A nanobody series against a Pleosporales DUF1993 protein

The target was a DUF1993 domain-containing protein from the fungal order Pleosporales. The site was a surface of helices and loops, with charged and polar side chains lying alongside a hydrophobic patch. All structures and effects on binding described here were computed, and none has been tested at the bench.

Target sequence: MSDPMTYSFYGTTIPALKKVTQSAISILTSAKTELSTAANGTLPTELEVLDSHFGTMLPFRMQPIFMAKFASLALDDTKLTGSVAFPPMIPSFTSFDEVIDFCKKVGAALDAIDEKAFNASAEKSCSIFLDGPNKTLNLTGLADYFHSFVMPNSYFHVSAMYMLLRSKGFSLGKTVYIGSWMSPQLVQDFAPLRG

Starting nanobody (VHH): EVQLVESGGGVVQPGGSLRLSCAASGFTDSDYIMYWYRQAAGIERELIAAISSTGNTGYVDSVKGRFTISRDNSENTMYLQMNSLRAEDTGLYYCARGVYTEDGFQYRYTIIWGQGTLVTVSS

Backbone model:
């Protein structure tokens, strides 16, 4: 029996952020399948989903951007971005495939981060500039920023994608959301629930 | 102050064509999506087309192949070329744009609407 999680700044951070992108891809892939098999007019179009929002919350097309943006800002500022650049944080999506391609590029950029350099940066400060409010945030601790903001915020936005689709009649199933997160060992540990 | 002003509506026969324009002003521009909606009498507004700032387009099925959305970023104007018009296309046509503001970590999203331009398809 082995615990697959490495207790380090990298091991508790980057794999989880990659799994956020994998969950988003899984959610959208499942939604595309439902659209291809749905009876006429029972589900909204991809364009209608992309424009959907709860009240004054951000529309679906903005969710992948805010899911990824804050990690990329800090990684670029601290020079931790590897040989693969993050995609542009532009919410220009008009199809699910464009969102999927964006999420794949975010995952590839995360995949290219050097574990050793990332771990060594846990105690660094950084500065990020936010276009919307036109303000610079001076962040005292990189590890604090990732664990206290970046990760919860990314979970929020991928969850918003899931919930918007569910609210529009897509079935998905919670397994579509959570399955990408679970390690092979955890899936095995959950075997009693499968019967 | 932000404004969207539609123009180009009118009366056409079935099978005819019409080009709508939407002039946008007062926006502090970067990455935004613009939309065309339409509203027939007694029906809710329906989204029909969208275009991104980089030119990516999307359409609902009822207008695919007949309508073309485009934009001229230098004139801050969006267009809708409508061909093969049908009686069912009759209605008020609105351009729209989403805007959002950030206040700390709170995002508020609203849609800015134009006043609409009437399209009547009748024989």
């Amino acid at each position: 029996m082995s615990d697959p999680m490495t207790y380090s700044f990298y091991g508790t951070t980057i794999p989880a952020l990659k799994k956020v992108t994998q969950s988003a891809i899984s959610i959208l892939t499942s939604a595309k399948t439902e659209l291809s098999t749905a009876a006429n007019g029972t589900l909204p179009t991809e364009l209608e989903v992309l424009d959907s929002h709860f009240g004054t919350m951000l529309p679906f097309r903005m969710q992948p951007i805010f899911m990824a943006k804050f990690a990329s800002l800090a990684l670029d500022d601290t020079k931790l971005t590897g040989s693969v650049a993050f995609p542009p944080m532009i919410p220009s999506f008009t199809s699910f495939d464009e969102v999927i391609d964006f999420c794949k590029k975010v995952g590839a950029a995360l995949d290219a981060i050097d574990e050793k350099a990332f771990n060594a940066s846990a105690e660094k400060s950084c500065s990020i500039f936010l276009d919307g409010p036109n303000k610079t945030l001076n962040l005292t601790g990189l590890a604090d920023y990732f664990h206290s903001f970046v990760m919860p915020n990314s979970y929020f936005h991928v969850s918003a994608m899931y919930m918007l689709l569910r609210s529009k009649g897509f079935s998905l199933g919670k397994t579509v959301y959570i399955g990408s997160w679970m390690s092979p060992q955890l899936v095995q540990d959950f075997a009693p629930l499968r019967g | 102050e932000v404004q969207l002003v539609e123009s180009g509506g009118g009366v056409v026969q079935p099978g005819g064509s019409l080009r709508l324009s939407c002039a946008a002003s007062g926006f502090t521009d970067s990455d935004y999506i613009m939309y065309w909606y339409r509203q027939a009498a007694g029906i809710e507004r329906e989204l029909i087309a969208a275009i991104s700032s980089t030119g990516n387009t999307g359409y609902v099925d009822s207008v695919k192949g007949r309508f073309t959305i485009s934009r001229d970023n230098s004139e801050n104007t969006m267009y809708l070329q409508m061909n093969s018009l049908r009686a069912e296309d009759t209605g008020l046509y609105y351009c729209a744009r989403g805007v959002y503001t950030e206040d700390g970590f709170q995002y508020r999203y609203t849609i800015i609407w134009g006043q609409g331009t009437l399209v009547t398809v009748s024989s």

Residues are numbered sequentially along each chain, with no antibody numbering scheme. In the starting model, the binder's CDR1 and CDR2 covered the target loop from I90 to T94 and reached the target's helical residues L47, D51, R61 and E98, helped by a framework leucine. CDR3 lay over target H53 to P59 and extended to M62, F66, P133 and F149. Each design was made from, and compared with, the best sequence up to that point, called the parent.

1. The sequence containing I33V and A50S was predicted to bind the target more loosely. In the parent, CDR1 residue I33 rested against target R61 and S92, and CDR2 residue A50 against target L47. The variant could not be placed reliably, so its contacts were unknown. Valine takes away a carbon and serine puts a hydroxyl beside a leucine, and either could have weakened the packing. Neither change was kept.

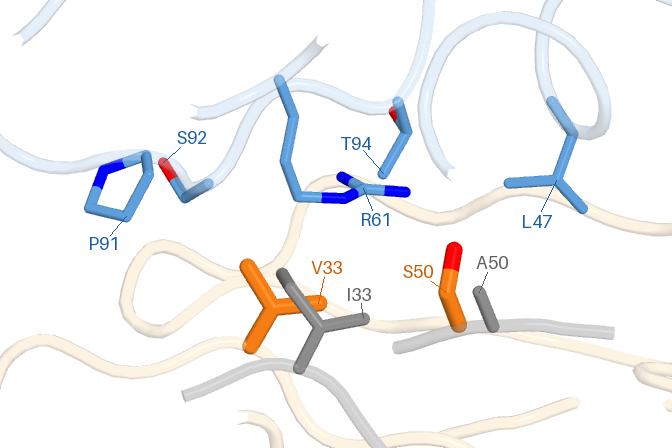
Binder changes I33V and A50S near target L47, R61 and S92, with old side chains in gray, new ones in orange and target residues in blue. Only one of the repeated predictions is pictured each time, with dashes for its possible hydrogen bonds; the text goes by what most predictions agree on, which may be fewer bonds.

2. All told, the I33V and Y107F variant bound more weakly in the prediction. Binder Y107, in CDR3, had lain against target L58 and F66, and the new complex was too uncertain to read. Phenylalanine preserves the ring suited to those hydrophobic neighbors, so suspicion fell on the valine shared with the first design, although it was never tested alone. The starting sequence remained the parent.

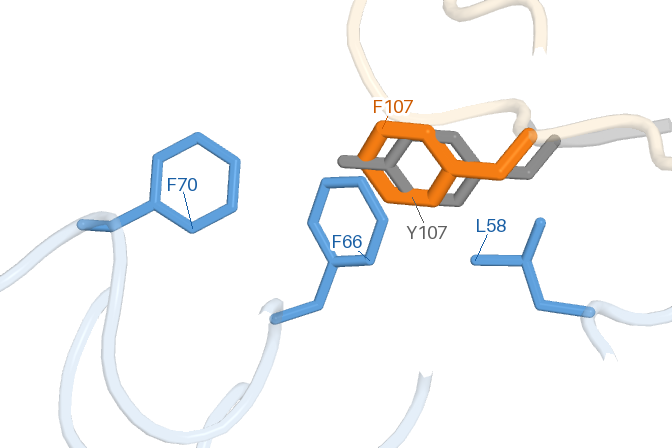
Binder change Y107F beside target L58, F66 and F70.

3. The computed effect of I33F with Y107Q on affinity was beneficial. Binder F33 kept the isoleucine's contacts with target R61 and S92 and also reached T94, while binder Q107 held on to target L58 but let go of F66. Elsewhere, binder E102 picked up target G132, and framework L47 lost target D51. A flat ring can lie along an arginine and span more of the adjoining loop, which plausibly helped, though this design did not separate the two changes. Both were carried forward.

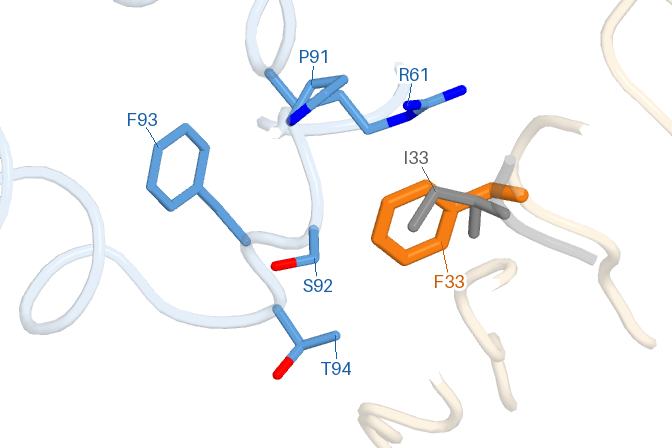
Binder change I33F with target R61 and the loop from P91 to T94.

4. With A50M and G58Q, the binder was expected to bind far less avidly. In the parent's CDR2, A50 sat against target L47, and G58 only grazed target L47 and T94. No dependable arrangement emerged for the variant. Two long side chains in place of very small ones may have crowded a spot where the proteins approached closely, and the parent was retained.

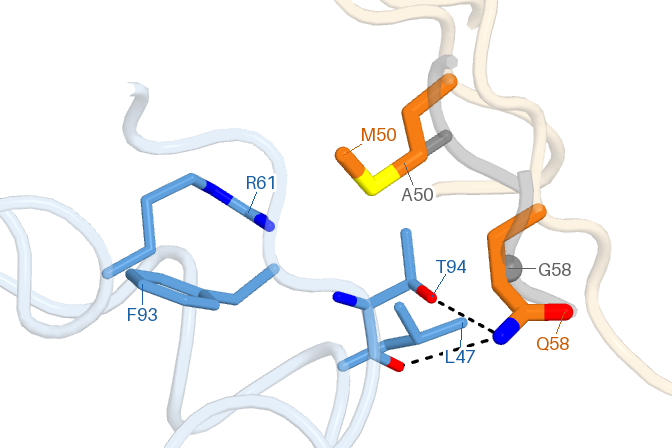
Binder changes A50M and G58Q near target L47, R61, F93 and T94.

5. The story with F105L was that predicted binding stayed about the same. At this CDR3 position, phenylalanine and leucine both leaned on target F149. An aliphatic side chain apparently served as well as an aromatic one, which suggested a simple hydrophobic contact with little need for ring stacking. The parent kept F105.

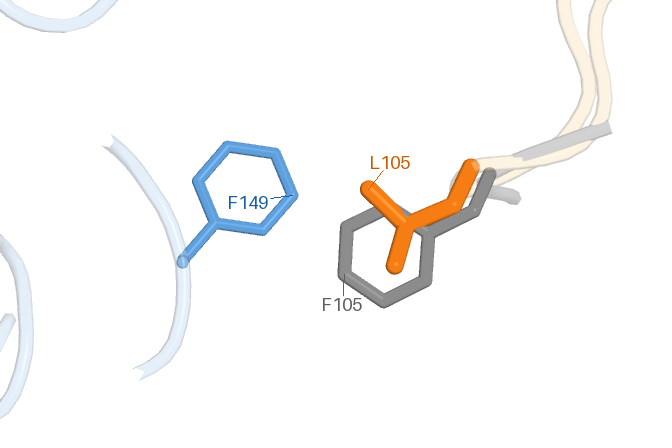
Binder change F105L next to target F149.

6. When F33V and T54S were made, modeled binding was severely compromised. Binder F33 had spanned target R61, S92 and T94, whereas T54 in CDR2 had merely brushed target I90 and S92. The variant gave no trustworthy complex. A short, branched valine cannot cover what a phenyl ring does, making it the likelier cause, but a share for the serine could not be excluded. Both changes were dropped.

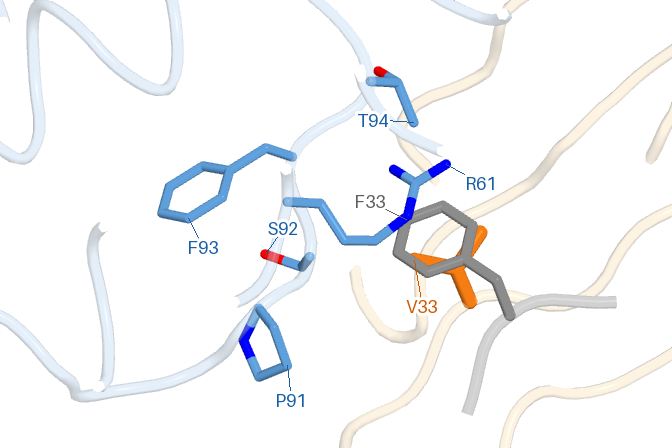
Binder change F33V facing target R61, S92 and T94.

7. The sequence containing T54H and Y109V was predicted to bind far more loosely. Binder Y109, in CDR3, had nestled against target H53 and P59 while its backbone hydrogen-bonded to that of target T56. The new contacts could not be established. Valine could in principle keep the backbone bond, but it offers much less surface to the histidine and proline rings, and a histidine at binder position 54 might also have been too bulky beside target I90 and S92. The parent stood.

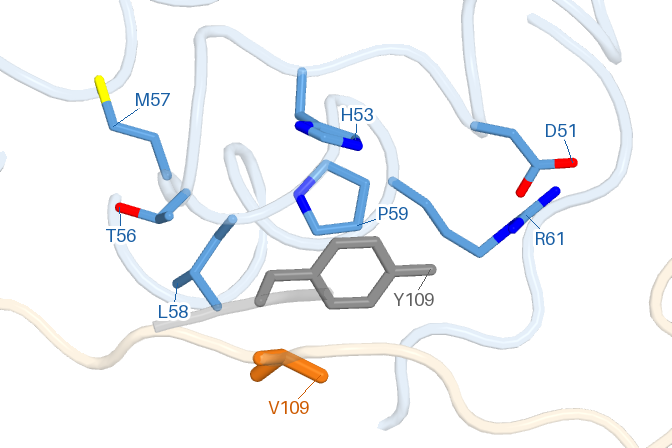
Binder change Y109V among target H53, T56, L58 and P59.

8. On balance, the F33L variant was computed to bind more weakly. Binder L33 still met target R61 and S92 but fell short of T94. Binder N56 also lost its hydrogen bond to the backbone of target S92, and a new contact between binder V60 and target E48 evidently did not compensate. As a single change, this was the cleanest evidence that hydrophobicity alone was not enough at position 33, where the ring's reach and shape seemed to count. F33 stayed.

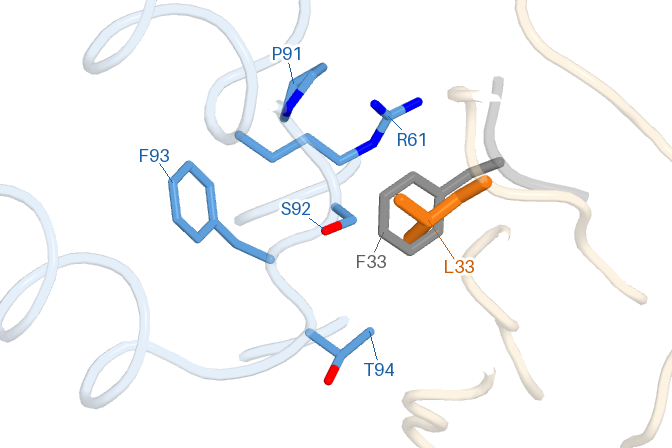
Binder change F33L alongside target R61, S92 and T94.

9. The expected effect of G58Y with Q107H on affinity was strongly detrimental. In the parent, binder G58 lay just within reach of target L47 and T94, and binder Q107 touched target L58. The variant had no well-defined binding mode. As in the fourth design, a large side chain replacing G58 accompanied a large loss, hinting at a lack of room or a need for glycine's backbone freedom, but each case included a second change. Neither substitution was retained.

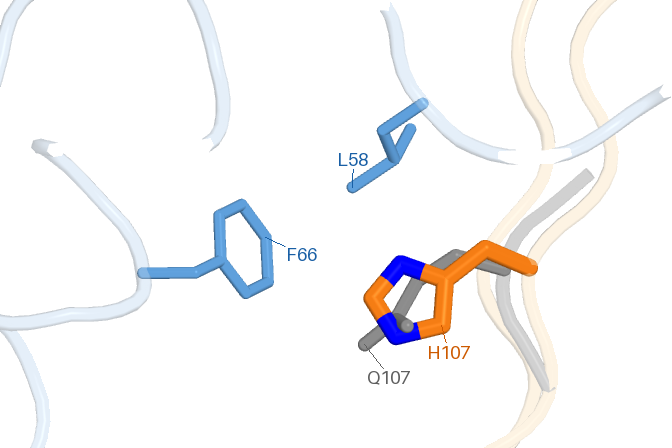
Binder change Q107H near target L58 and F66.

10. With F33Q and R108Y, the binder was predicted to hold the target far less avidly. Binder R108, in CDR3, had rested on target T56, and the variant's position was too doubtful to show what tyrosine did there. A flexible, polar glutamine was probably a poor substitute for the ring against target R61, S92 and T94, although either change could have contributed. The parent was unchanged.

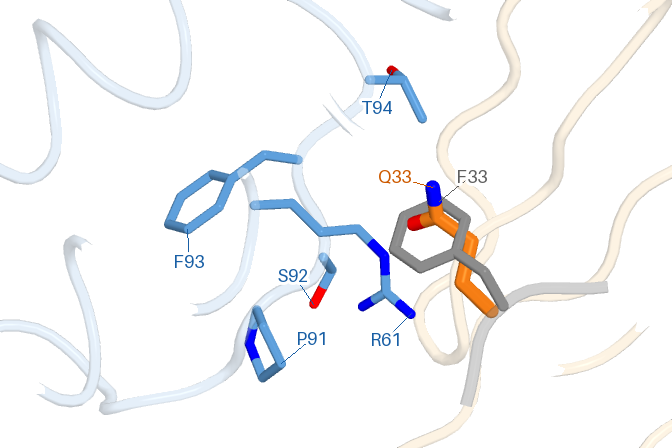
Binder change F33Q with target R61 and residues P91 to T94.

11. The upshot for the N56L and I111M variant was worse predicted binding. Binder N56, in CDR2, had hydrogen-bonded to target T94, E98 and the backbone of S92, while I111 in CDR3 made only glancing contact with target D51 and H53. There was no reliable model of the new interface. A leucine side chain can neither donate nor accept hydrogen bonds, so losing that polar network was the more natural explanation, though not an isolated one. The design was set aside.

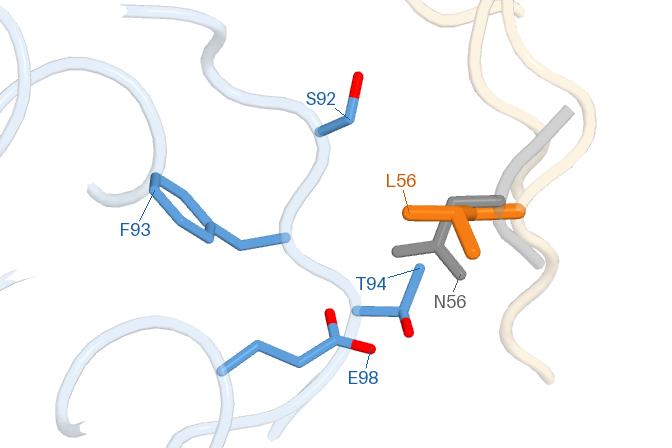
Binder change N56L beside target S92, T94 and E98.

12. When I111T was made, modeled binding improved. Binder I111 had skimmed target D51 and H53, and T111 skimmed only H53, so the contacts did not explain the gain. A smaller, polar side chain may simply have been more comfortable at this polar edge of the site. This design became the parent.

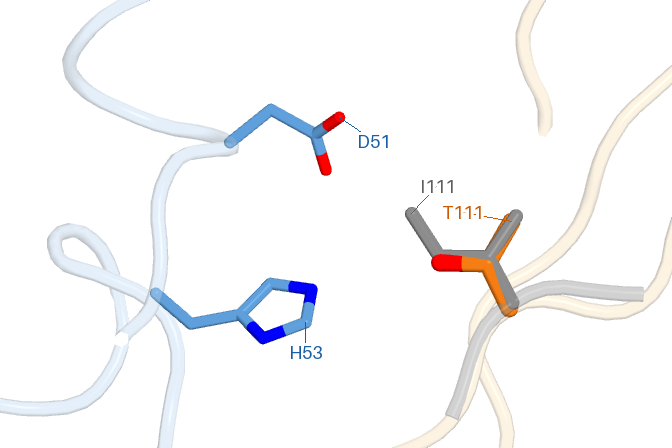
Binder change I111T near target D51 and H53.

13. The sequence containing S52A and T101Y was predicted to bind far more tightly. In CDR2, A52 sat against target S92 as the serine had. In CDR3, T101 had made no lasting contact, whereas Y101 lay on target G132 and P133, where exposed glycine backbone and a proline ring offer a good seat for an aromatic face. Binder Y32 also gained target I90 and P91, and binder T54 gained target S92. Contacts present in the parent between binder E102 and target P133, and between binder Q107 and target F66, disappeared. The tyrosine's added surface was an attractive explanation, but the alanine may have contributed, and both were carried forward.

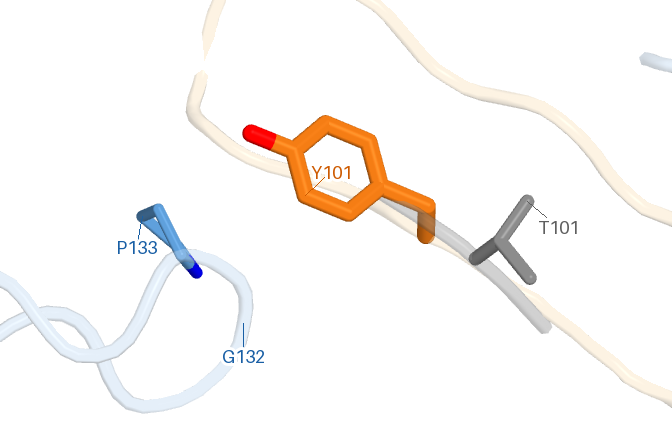
Binder change T101Y with target G132 and P133.

14. All told, the Y101A variant was computed to bind more weakly. Binder A101 no longer reached target G132 and P133. Binder E102 shifted from target L58 and F66 back to P133, binder Q107 regained target F66, and binder N56 lost its packing against target T94. This single change supported a contribution from the tyrosine itself, probably through its own contacts and perhaps by positioning its neighbor. Y101 was kept.

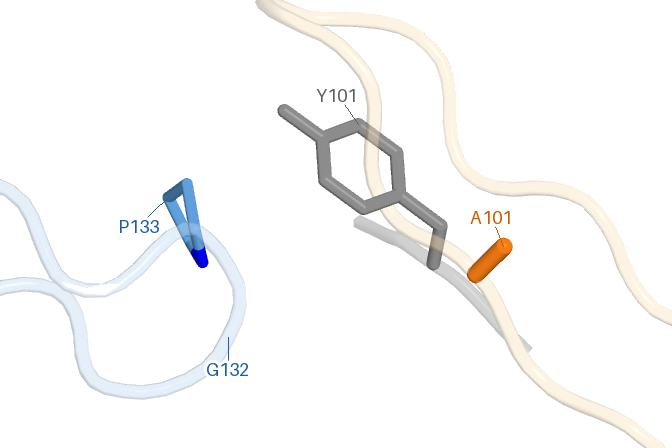
Binder change Y101A with target G132 and P133.

15. The predicted effect of Y100N with Y101T on affinity was heavily detrimental. Binder Y100 had pressed against target L58 and M62, which the smaller, polar asparagine scarcely reached, and T101 had no stable partner. Binder E102 traded target L58 and F66 for G132, and binder D103 lost target P133, although binder Q107 recovered target F66. Removing both rings appeared to strip CDR3 of packing on two patches at once, with the cost of Y100N alone unresolved. The parent remained.

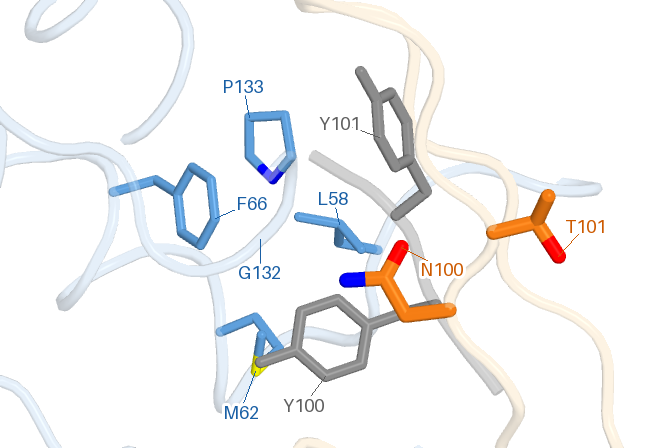
Binder changes Y100N and Y101T among target L58, M62, F66, G132 and P133.

16. With T57N and G104R, the binder was expected to bind much less avidly. CDR2 position 57 kept its hydrogen bond to target T94, made through the backbone and thus available to either residue. In CDR3, G104 had lightly touched target F70, F149 and N153, but R104 found no steady contact. Binder Y101 came off target G132 and P133, and binder N56 stopped packing against target T94, while binder Q107 regained target F66. A long, charged side chain beside that largely aromatic patch may have displaced CDR3, though T57N could also have played a part. Neither change was kept.

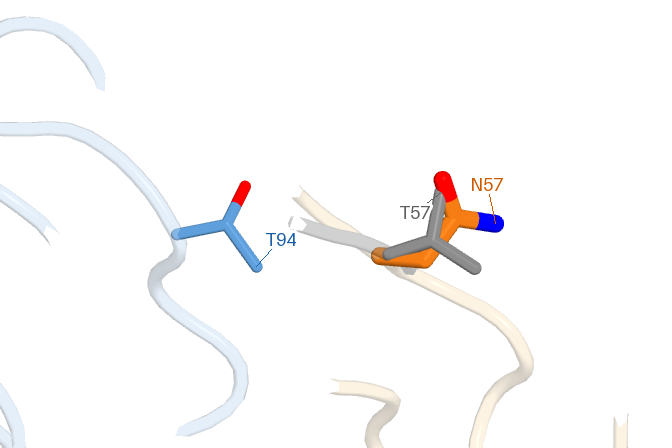
Binder change T57N next to target T94.

The best of the series was design 13, which carried I33F, S52A, T101Y, Y107Q and I111T. It was predicted to bind far better than the starting nanobody, and its interface was modeled with confidence.

Final sequence: EVQLVESGGGVVQPGGSLRLSCAASGFTDSDYFMYWYRQAAGIERELIAAIASTGNTGYVDSVKGRFTISRDNSENTMYLQMNSLRAEDTGLYYCARGVYYEDGFQQRYTTIWGQGTLVTVSS

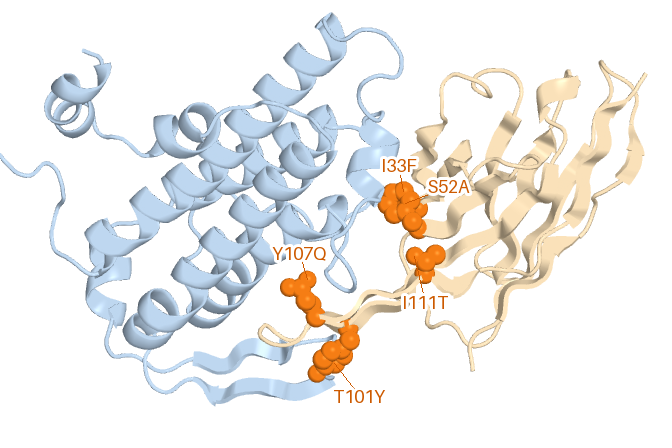
The whole final complex, with the target in pale blue, the binder in pale orange and the side chains that differ from the start as orange spheres.

Taken together, the predictions favored aromatic side chains at binder position 33, across target R61, S92 and T94, and at position 101, on target G132 and P133. Single changes supported both. With evidence only from paired changes, they also favored keeping binder Y100 on target L58 and M62, binder Y109 on target H53 and P59, and a hydrogen-bonding side chain like binder N56 toward target S92 and E98. Binder Y35 and Y37 hydrogen-bonded to target D51 in the final model but were never varied.

Around those anchors, the models accepted either phenylalanine or leucine at binder position 105 against target F149, accommodated glutamine at 107 beside target L58, and preferred threonine to isoleucine at 111. They argued against smaller aliphatic or polar replacements for the anchoring rings and, more tentatively, against bulky side chains at binder A50, G58 and G104, where the target seemed to leave little room.